# Designing a minibinder against a TlpA family disulfide reductase

The target is a TlpA family protein disulfide reductase from a Xanthomonadales bacterium.

Target sequence: MKNNILGILLILFIASCNKESNQNEPVKANEPAAVATEQKLKDESFDFVYQDINDKEVKLSDYKGKYVIVNFWATWCKPCRKEIPDFVRFKETYKDKVEILGIDYEDTDLEIVQNFVNDLNINYPILRTDVYAPTDFENANTKGLPTTLVFNPDGEQIDKRVGPVHYEDLVEILGF

Starting binder: DITDEEDKEYMEIFLTIVKLDPAQVKQEGILDELKEKIKNVKDEKRKERLQELFERRVEQLKQ

Predicted structure:
């Protein structure tokens, strides 16, 4: 009678051990990466990562503590060309409080973009895109150019404008 | 606030090209319609750019 009804209770005890082996089991390589990405998106502000035209990595989260103006544009876009001088002046005036990130949404030679930047004296990072593999962020914000987003110092989007934006509009949006 | 009609035309054609998928490339009517839109672009530099983009995109999707 060494393994009577107590043996059955030990089986239930073994079931308790079973929970330890599965609950702490590492996830498959694909699952952990996917789960971590989803949790990060749910628990934190939106973020993006780009390479600029000088091959420097730029993230929205790098600018926490500043207002960030994100401007979707292209070198061929006439209203974009008209608004850029106002962005240059706004950045110069408010550079301690503001960053501007210009997302160049086109497929053209880097030299053409660099010449455009030099010709307009653009004083803020210009970010490259792959228009053949657009992100959801790009798809949502390139139905018309220019498109301008404003993020507060906490990285939260507080405004979106489709069409040209002037200096005074930026002052009003940011509350300066 | 409104963009130039030519800029809207360019953006529309550009987005149509880059959003082509493999199934659409096999549909001759879709490609022919897009070719006609590109052909009707008045600015020669823009037309040439869109034609180059179209040809490159179609080639990518047939791979």
């Amino acid at each position: 009678m060494k393994n009577n009804i107590l043996g059955i209770l030990l089986i239930l005890f073994i079931a308790s051990c079973n929970k330890e082996s599965n609950q702490n089991e590492p996830v498959k390589a694909n699952e952990p990466a996917a789960v971590a990405t989803e949790q990060k998106l749910k628990d934190e502000s939106f973020d993006f990562v780009y390479q600029d035209i000088n091959d420097k990595e730029v993230k929205l989260s790098d600018y926490k503590g500043k207002y960030v103006i994100v401007n979707f544009w292209a070198t061929w876009c006439k209203p974009c060309r008209k608004e850029i001088p106002d962005f240059v002046r706004f950045k110069e005036t408010y550079k301690d409080k503001v960053e501007i990130l210009g997302i160049d949404y086109e497929d053209t030679d880097l030299e053409i973009v660099q010449n455009f930047v030099n010709d307009l004296n653009i004083n803020y990072p210009i970010l490259r895109t792959d228009v053949y593999a657009p992100t959801d962020f790009e798809n949502a914000n390139t139905k018309g150019l220019p498109t301008t987003l404003v993020f507060n110092p906490d990285g939260e989007q507080i405004d979106k404008r489709v069409g040209p934006v002037h200096y005074e509009d930026l002052v009003e949006i940011l509350g300066f | 606030d409104i963009t130039d009609e030519e800029d809207k035309e360019y953006m529309e054609i550009f987005l149509t090209i880059v959003k082509l998928d493999p199934a659409q490339v096999k549909q001759e009517g879709i490609l022919d319609e897009l070719k006609e839109k590109i052909k009707n672009v008045k600015d020669e530099k823009r037309k040439e750019r869109l034609q180059e983009l179209f040809e490159r995109r179609v080639e990518q999707l047939k791979q």

All structures and binding changes here are computed predictions, not experimental observations.

## The N-terminus and the main contact helices

With D1S, the first candidate is predicted to hold the target about as firmly as its parent, the starting binder. Position 1 lies in a loop at the tip of the chain, where neither aspartate nor serine makes lasting contact with the target. The mutation is not kept.

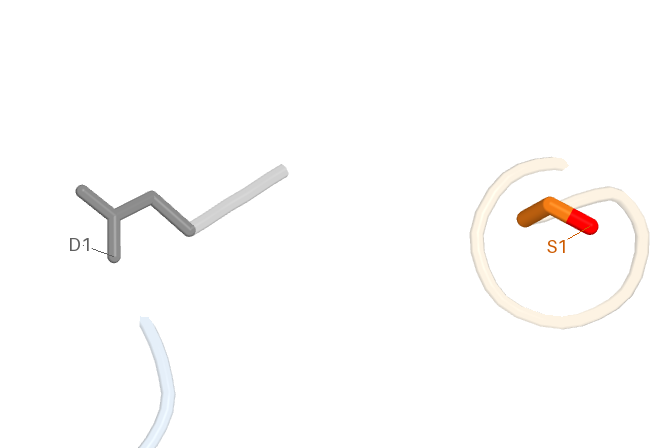
D1S, with the old binder overlaid on the new pose, the old side chain in gray and the new in orange; target residues, blue in these close-ups, are too distant to appear. Only one of the repeated predictions is pictured each time, with dashes for its possible hydrogen bonds; the text goes by what most predictions agree on, which may be fewer bonds.

Modelling M11T + R56Y suggests poorer binding. In the parent, M11 on helix 1 rests against the target's W76, T142 and L145, while R56 on helix 4 forms a salt bridge with the target's D107. Threonine has less reach than methionine, and tyrosine has no positive charge. The candidate finds no reliable pose and is dropped, though either mutation could be responsible.

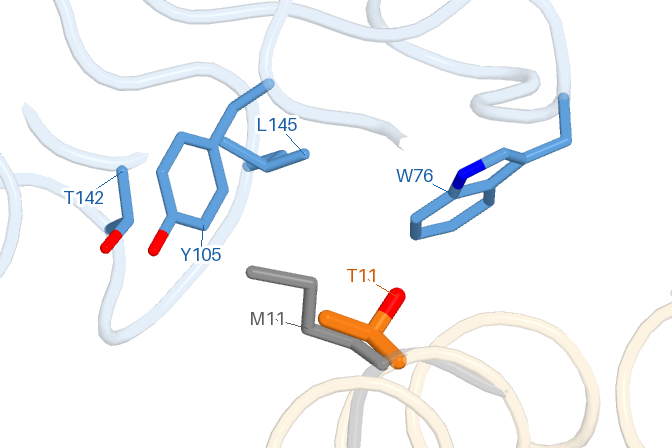
M11T, overlaid on the parent's pose, with target residues W76, Y105, T142 and L145.

D7N takes predicted binding up from the parent. On helix 1, D7 lies against the target's W76 and hydrogen bonds to the backbone of K78. N7 bonds to the backbone of both residues and packs against K78. A likely explanation is that an amide can donate as well as accept hydrogen bonds, whereas a charged aspartate only accepts them.

Farther along the helix, F14 picks up the target's W76, L15 meets its Y105 and K19 bonds to its T142, although M11 loses touch with T142. D7N becomes the parent.

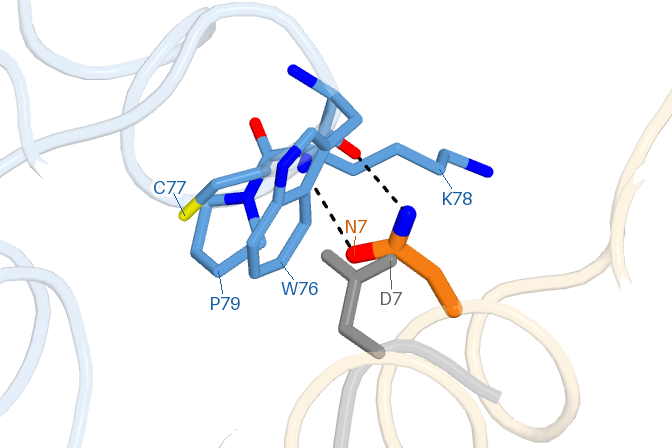
D7N beside target residues W76, C77, K78 and P79.

## Helix 1 and the surface around the target's W76

M11K is a large predicted regression from the new parent. M11 sits against the target's W76 and L145, and with lysine there, no dependable pose emerges. The side chains are similar in length, so the trouble is probably the cost of putting a charge against a nonpolar surface. Methionine stays.

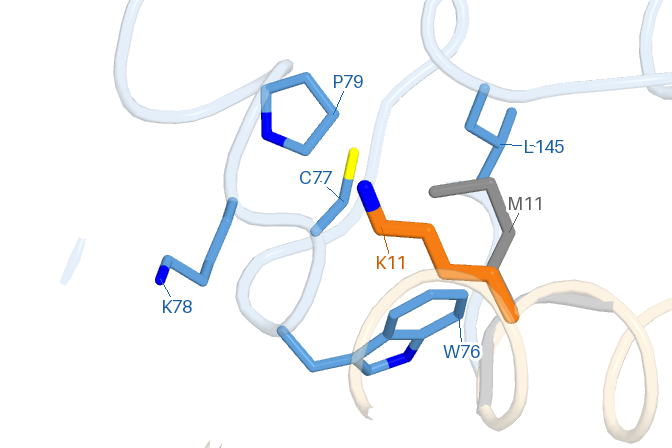
M11K, overlaid on the parent's pose, with target residues W76, C77, K78, P79 and L145.

The expected effect of D4Y is weaker binding. D4, early in helix 1, forms a salt bridge with the target's K78. Tyrosine instead settles against the target's V162 and G163, and the pose shifts. N7 gains the target's P79 and M11 gains its Y105 and T142, but N7's backbone bonds to W76 and K78 disappear, as does the bond from the binder's I2 backbone to K78. The new packing apparently cannot replace that polar anchor, and D4 is retained.

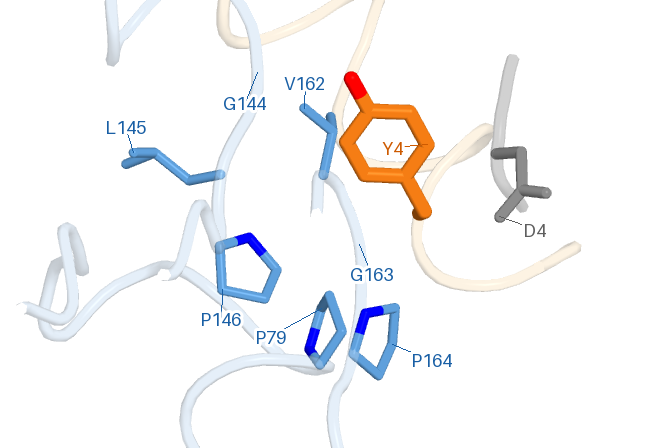
D4Y, with the old binder overlaid on the new pose, near target residues including P79, V162, G163 and P164.

If L15A is introduced, binding is predicted to weaken sharply. L15 extends from helix 1 to the target's Y105, and the alanine candidate has no convincing pose. A methyl group probably cannot reach the aromatic ring, leaving a gap where leucine provides hydrophobic contact. The parent stands.

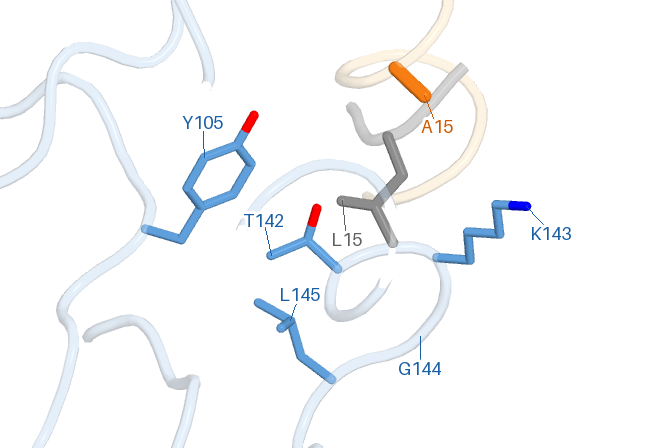
L15A with target residues Y105, T142, K143, G144 and L145.

## Helix 4 and the target's D107 and Y132

With R56M, the binder is predicted to hold the target far less firmly. In this parent, R56 leans on the target's Y132, while the methionine version has no trustworthy placement. Methionine can also pack against a ring, so packing alone does not explain the loss. Arginine's charge may matter, given its salt bridge to the target's D107 in the starting design. R56 stays.

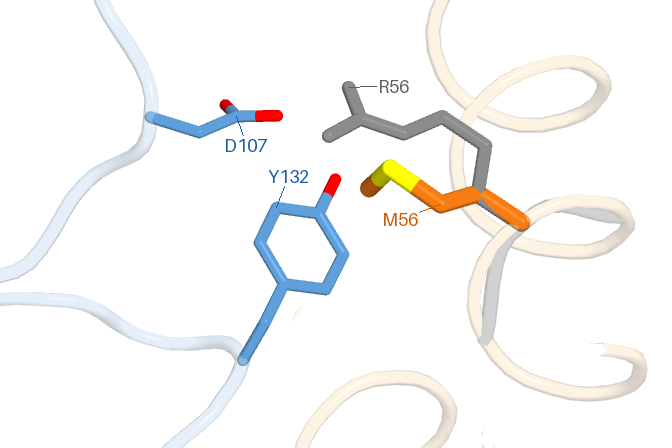
R56M, overlaid on the parent's pose, with target residues D107 and Y132.

Modelling R57K suggests better binding. R57, on helix 4, packs against the target's Y132. Lysine preserves that contact and the positive charge, and adds a hydrogen bond to the Y132 backbone. Its smaller, flexible tip may approach the loop more easily than arginine's broad guanidinium group. The parent now carries D7N + R57K.

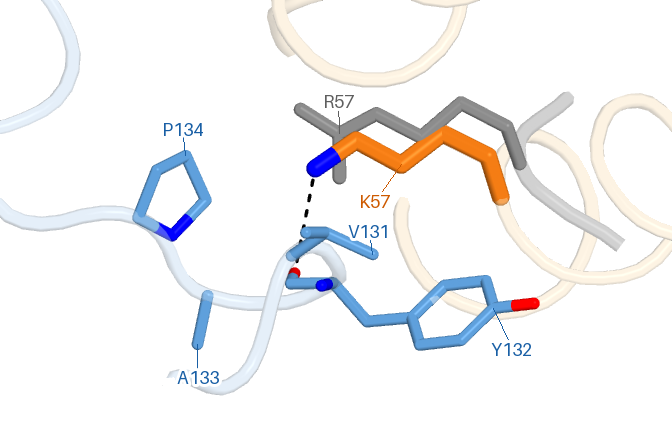
R57K with target residues V131, Y132, A133 and P134.

K57A brings predicted binding down. Alanine still touches the target's Y132 but cannot make lysine's hydrogen bond to its backbone. The binder's Q60 loses its own bond to that backbone too. Contact with Y132 alone seems insufficient here, and lysine is kept.

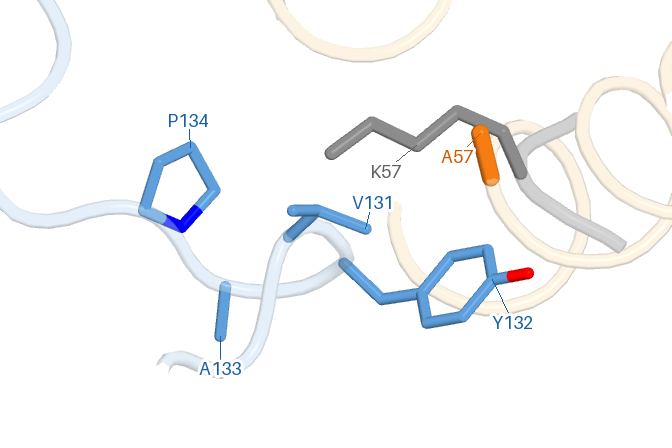
K57A with target residues V131, Y132, A133 and P134.

R49Y comes out as a large regression in modelled binding. R49, earlier in helix 4, hydrogen bonds to the target's T108 and to the backbone of its D107. Tyrosine keeps the backbone bond and packs against D107, but gives up T108. It also removes a positive charge beside the target's acidic E106 and D107, which may be the greater cost. The mutation is discarded.

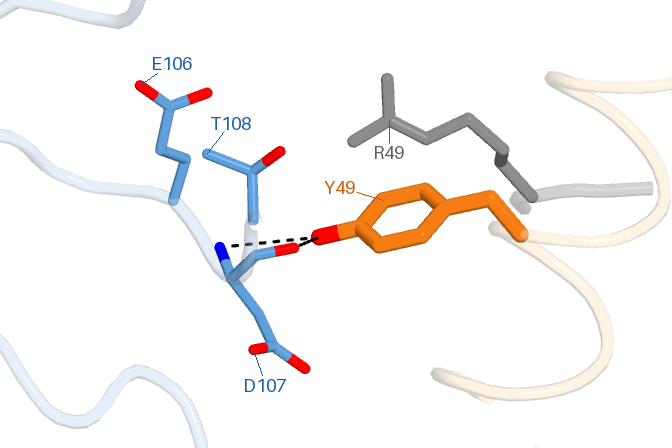
R49Y with target residues E106, D107 and T108.

## The packed faces of helices 1 and 4

The predicted effect of L15Y is much weaker binding. In the current parent, L15 nestles among the target's Y105, T142 and G144. With tyrosine, the binder has no well-defined pose, perhaps because the rigid ring and its hydroxyl overfill that space. Together with L15A, this points to a site that needs a medium-sized hydrophobic side chain, and leucine remains.

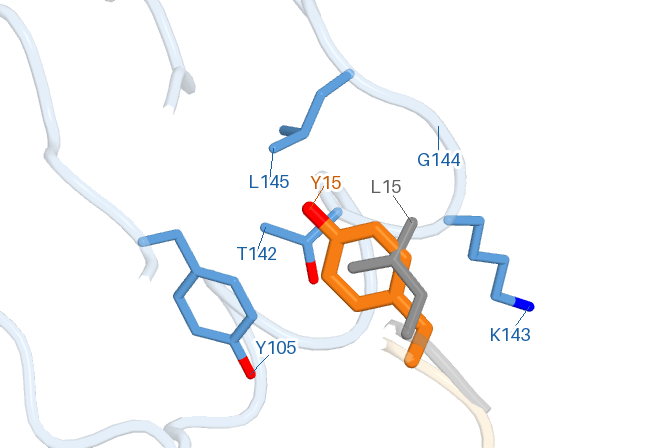
L15Y with target residues Y105, T142, K143, G144 and L145.

If R56L is introduced, binding is expected to fall steeply. Here R56 both forms a salt bridge with the target's D107 and packs against its Y132. The leucine candidate yields no reliable pose and is set aside. Every replacement tried at this position is uncharged, which supports the inference that a long, positive side chain suits these acidic and aromatic neighbors.

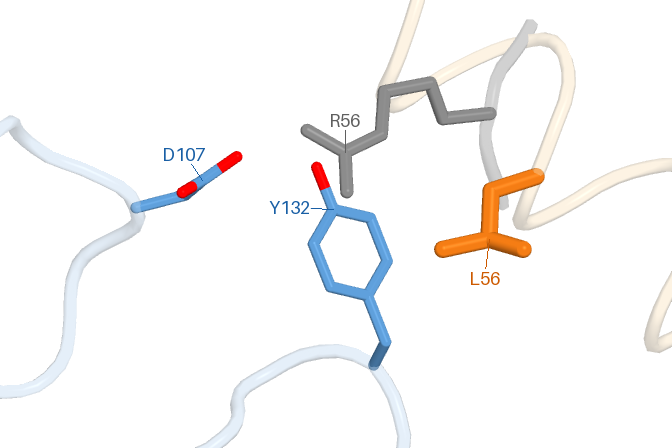
R56L, overlaid on the parent's pose, with target residues D107 and Y132.

With R49K + L53M, the binder is predicted to grip the target more firmly. K49 gives up arginine's bond to the target's T108 but keeps the one to the D107 backbone, while adding packing and a salt bridge with D107. One turn along helix 4, L53 touches only the target's Y132, whereas the longer, more flexible M53 spans Y132 and D107.

Elsewhere, N7 gains contact with the target's C77, and K57 loses its bond to the Y132 backbone, so that bond is apparently dispensable in this setting. Closer engagement of D107 may explain the gain, but neither mutation is tested alone. Both are carried into the new parent.

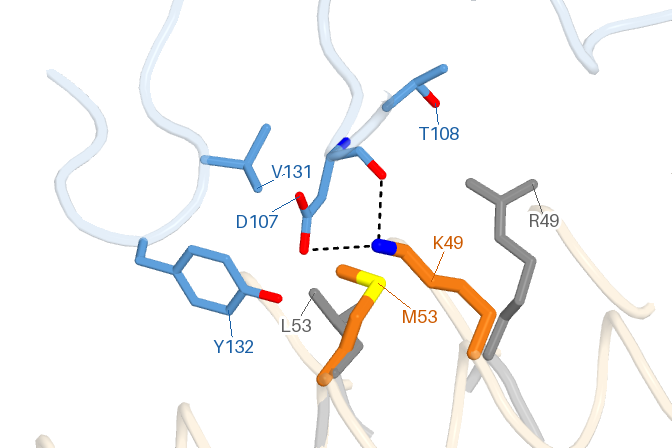
R49K + L53M with target residues D107, T108, V131 and Y132.

Modelling K19P + M53W suggests far poorer binding. K19, late in helix 1, hydrogen bonds to the target's N139 backbone and both bonds to and packs against its T142. M53 bridges the target's D107 and Y132. Proline cannot make lysine's bonds and tends to disrupt helices, while tryptophan may be too bulky for methionine's place. No credible pose results, and the blame cannot be divided. Neither mutation is kept.

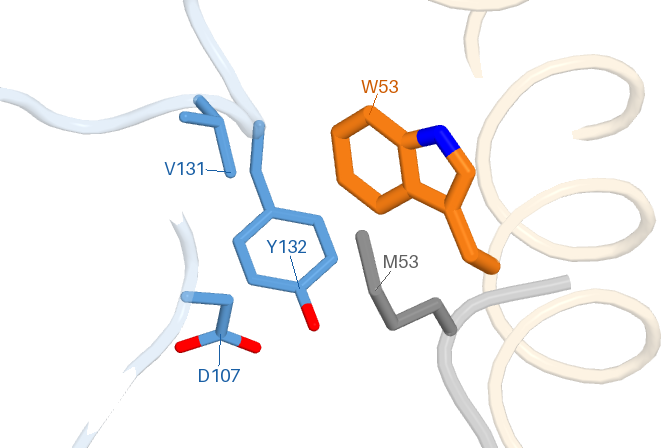
M53W with target residues D107, V131 and Y132.

## The polar and hydrophobic contacts along both helices

N7A + V18A lowers predicted binding relative to the parent. A7 still touches the target's K78, but loses C77 and the hydrogen bonds to the W76 and K78 backbone. At the far end of helix 1, V18 contacts the target's Y105 and V131, while A18 reaches only Y105.

Other contacts rearrange. L15 gains the target's T142, and M53 leaves its D107. K19 trades its bonds to the target's N139 backbone and T142 side chain for packing on N139 and a bond to the T142 backbone. Either truncation could account for the decline, and the parent is unchanged.

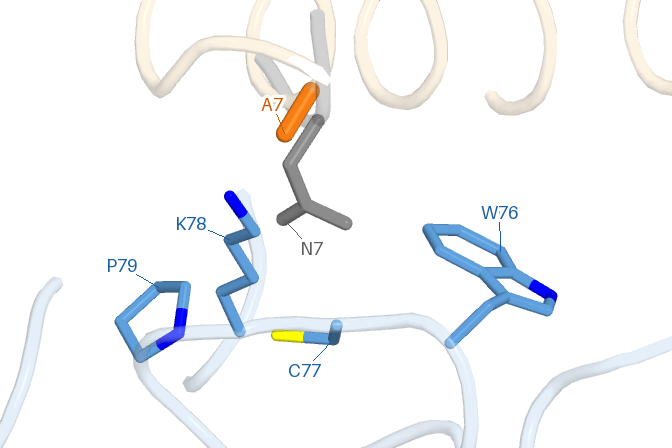
N7A with target residues W76, C77, K78 and P79.

M11F is a major predicted step back. M11 contacts the target's W76, C77 and L145. Phenylalanine keeps W76 and L145, leaves C77, and reaches Y105, T142 and G144. However, D4 loses its salt bridge with the target's K78, and N7 loses both its bond to the W76 backbone and its contact with C77. The ring may pry the start of helix 1 away from its anchor, showing how broader contact at one position can cost more elsewhere. Methionine is retained.

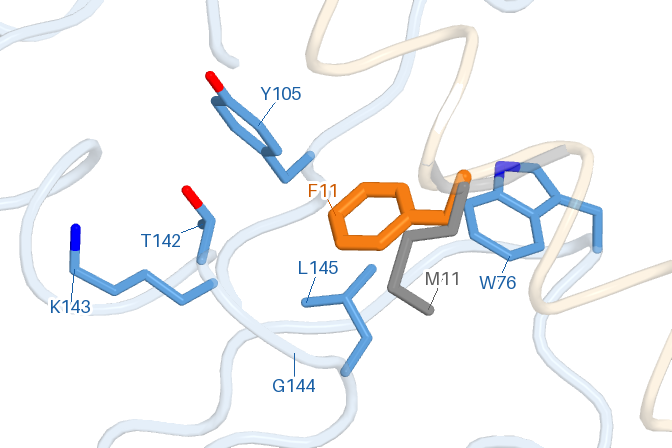
M11F, with the old binder overlaid on the new pose, among target residues W76, Y105, T142, K143, G144 and L145.

The expected effect of K49Y is much weaker binding. Like lysine, tyrosine packs against the target's D107 and bonds to its backbone, but it cannot form the salt bridge. N7, K19 and M53 also lose packing against the target's C77, T142 and D107, respectively. Tyrosine has now fared badly in place of both arginine and lysine, suggesting that positive charge matters at position 49. K49 stays.

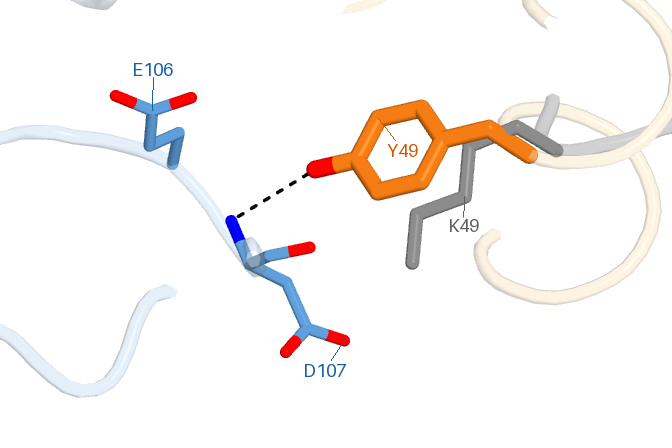
K49Y with target residues E106 and D107.

## What this target wants from a binder

The best design carries D7N + R49K + L53M + R57K. It is predicted to bind far better than the starting binder, with a confidently modelled interface.

Final binder: DITDEENKEYMEIFLTIVKLDPAQVKQEGILDELKEKIKNVKDEKRKEKLQEMFERKVEQLKQ

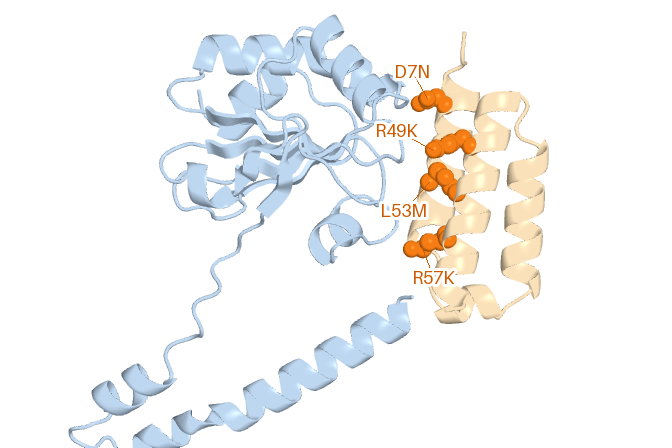
The final complex, with the target in pale blue, the binder in pale orange and the side chains that differ from the start as orange spheres.

On helix 1, the predictions favor a polar anchor followed by well-fitted hydrophobic residues. An acidic side chain at position 4 pairs with the target's K78, and an amide at 7 bonds to the target's W76 and K78 backbone. Flexible methionine at 11 fits against the target's W76, C77 and L145, and leucine at 15 meets its Y105. The binder's Y10, F14 and V18 extend this packing, and K19 bonds to the target's N139 and T142, though none of these is tested alone.

On helix 4, the predictions favor long, flexible side chains around the target's D107 and Y132: lysine at 49 and methionine at 53 as a pair, and arginine at 56. Lysine is preferred at 57, although it has no steady contact in the final model, where the binder's Q60 bonds to the Y132 backbone.

The models argue against a charge or a bulky ring at 11, shrinking or enlarging 15, alanine at 57, and removing the charges at 4, 49 or 56. Above all, they disfavor extra packing that comes at the expense of the polar contacts to the target's W76, K78 and D107.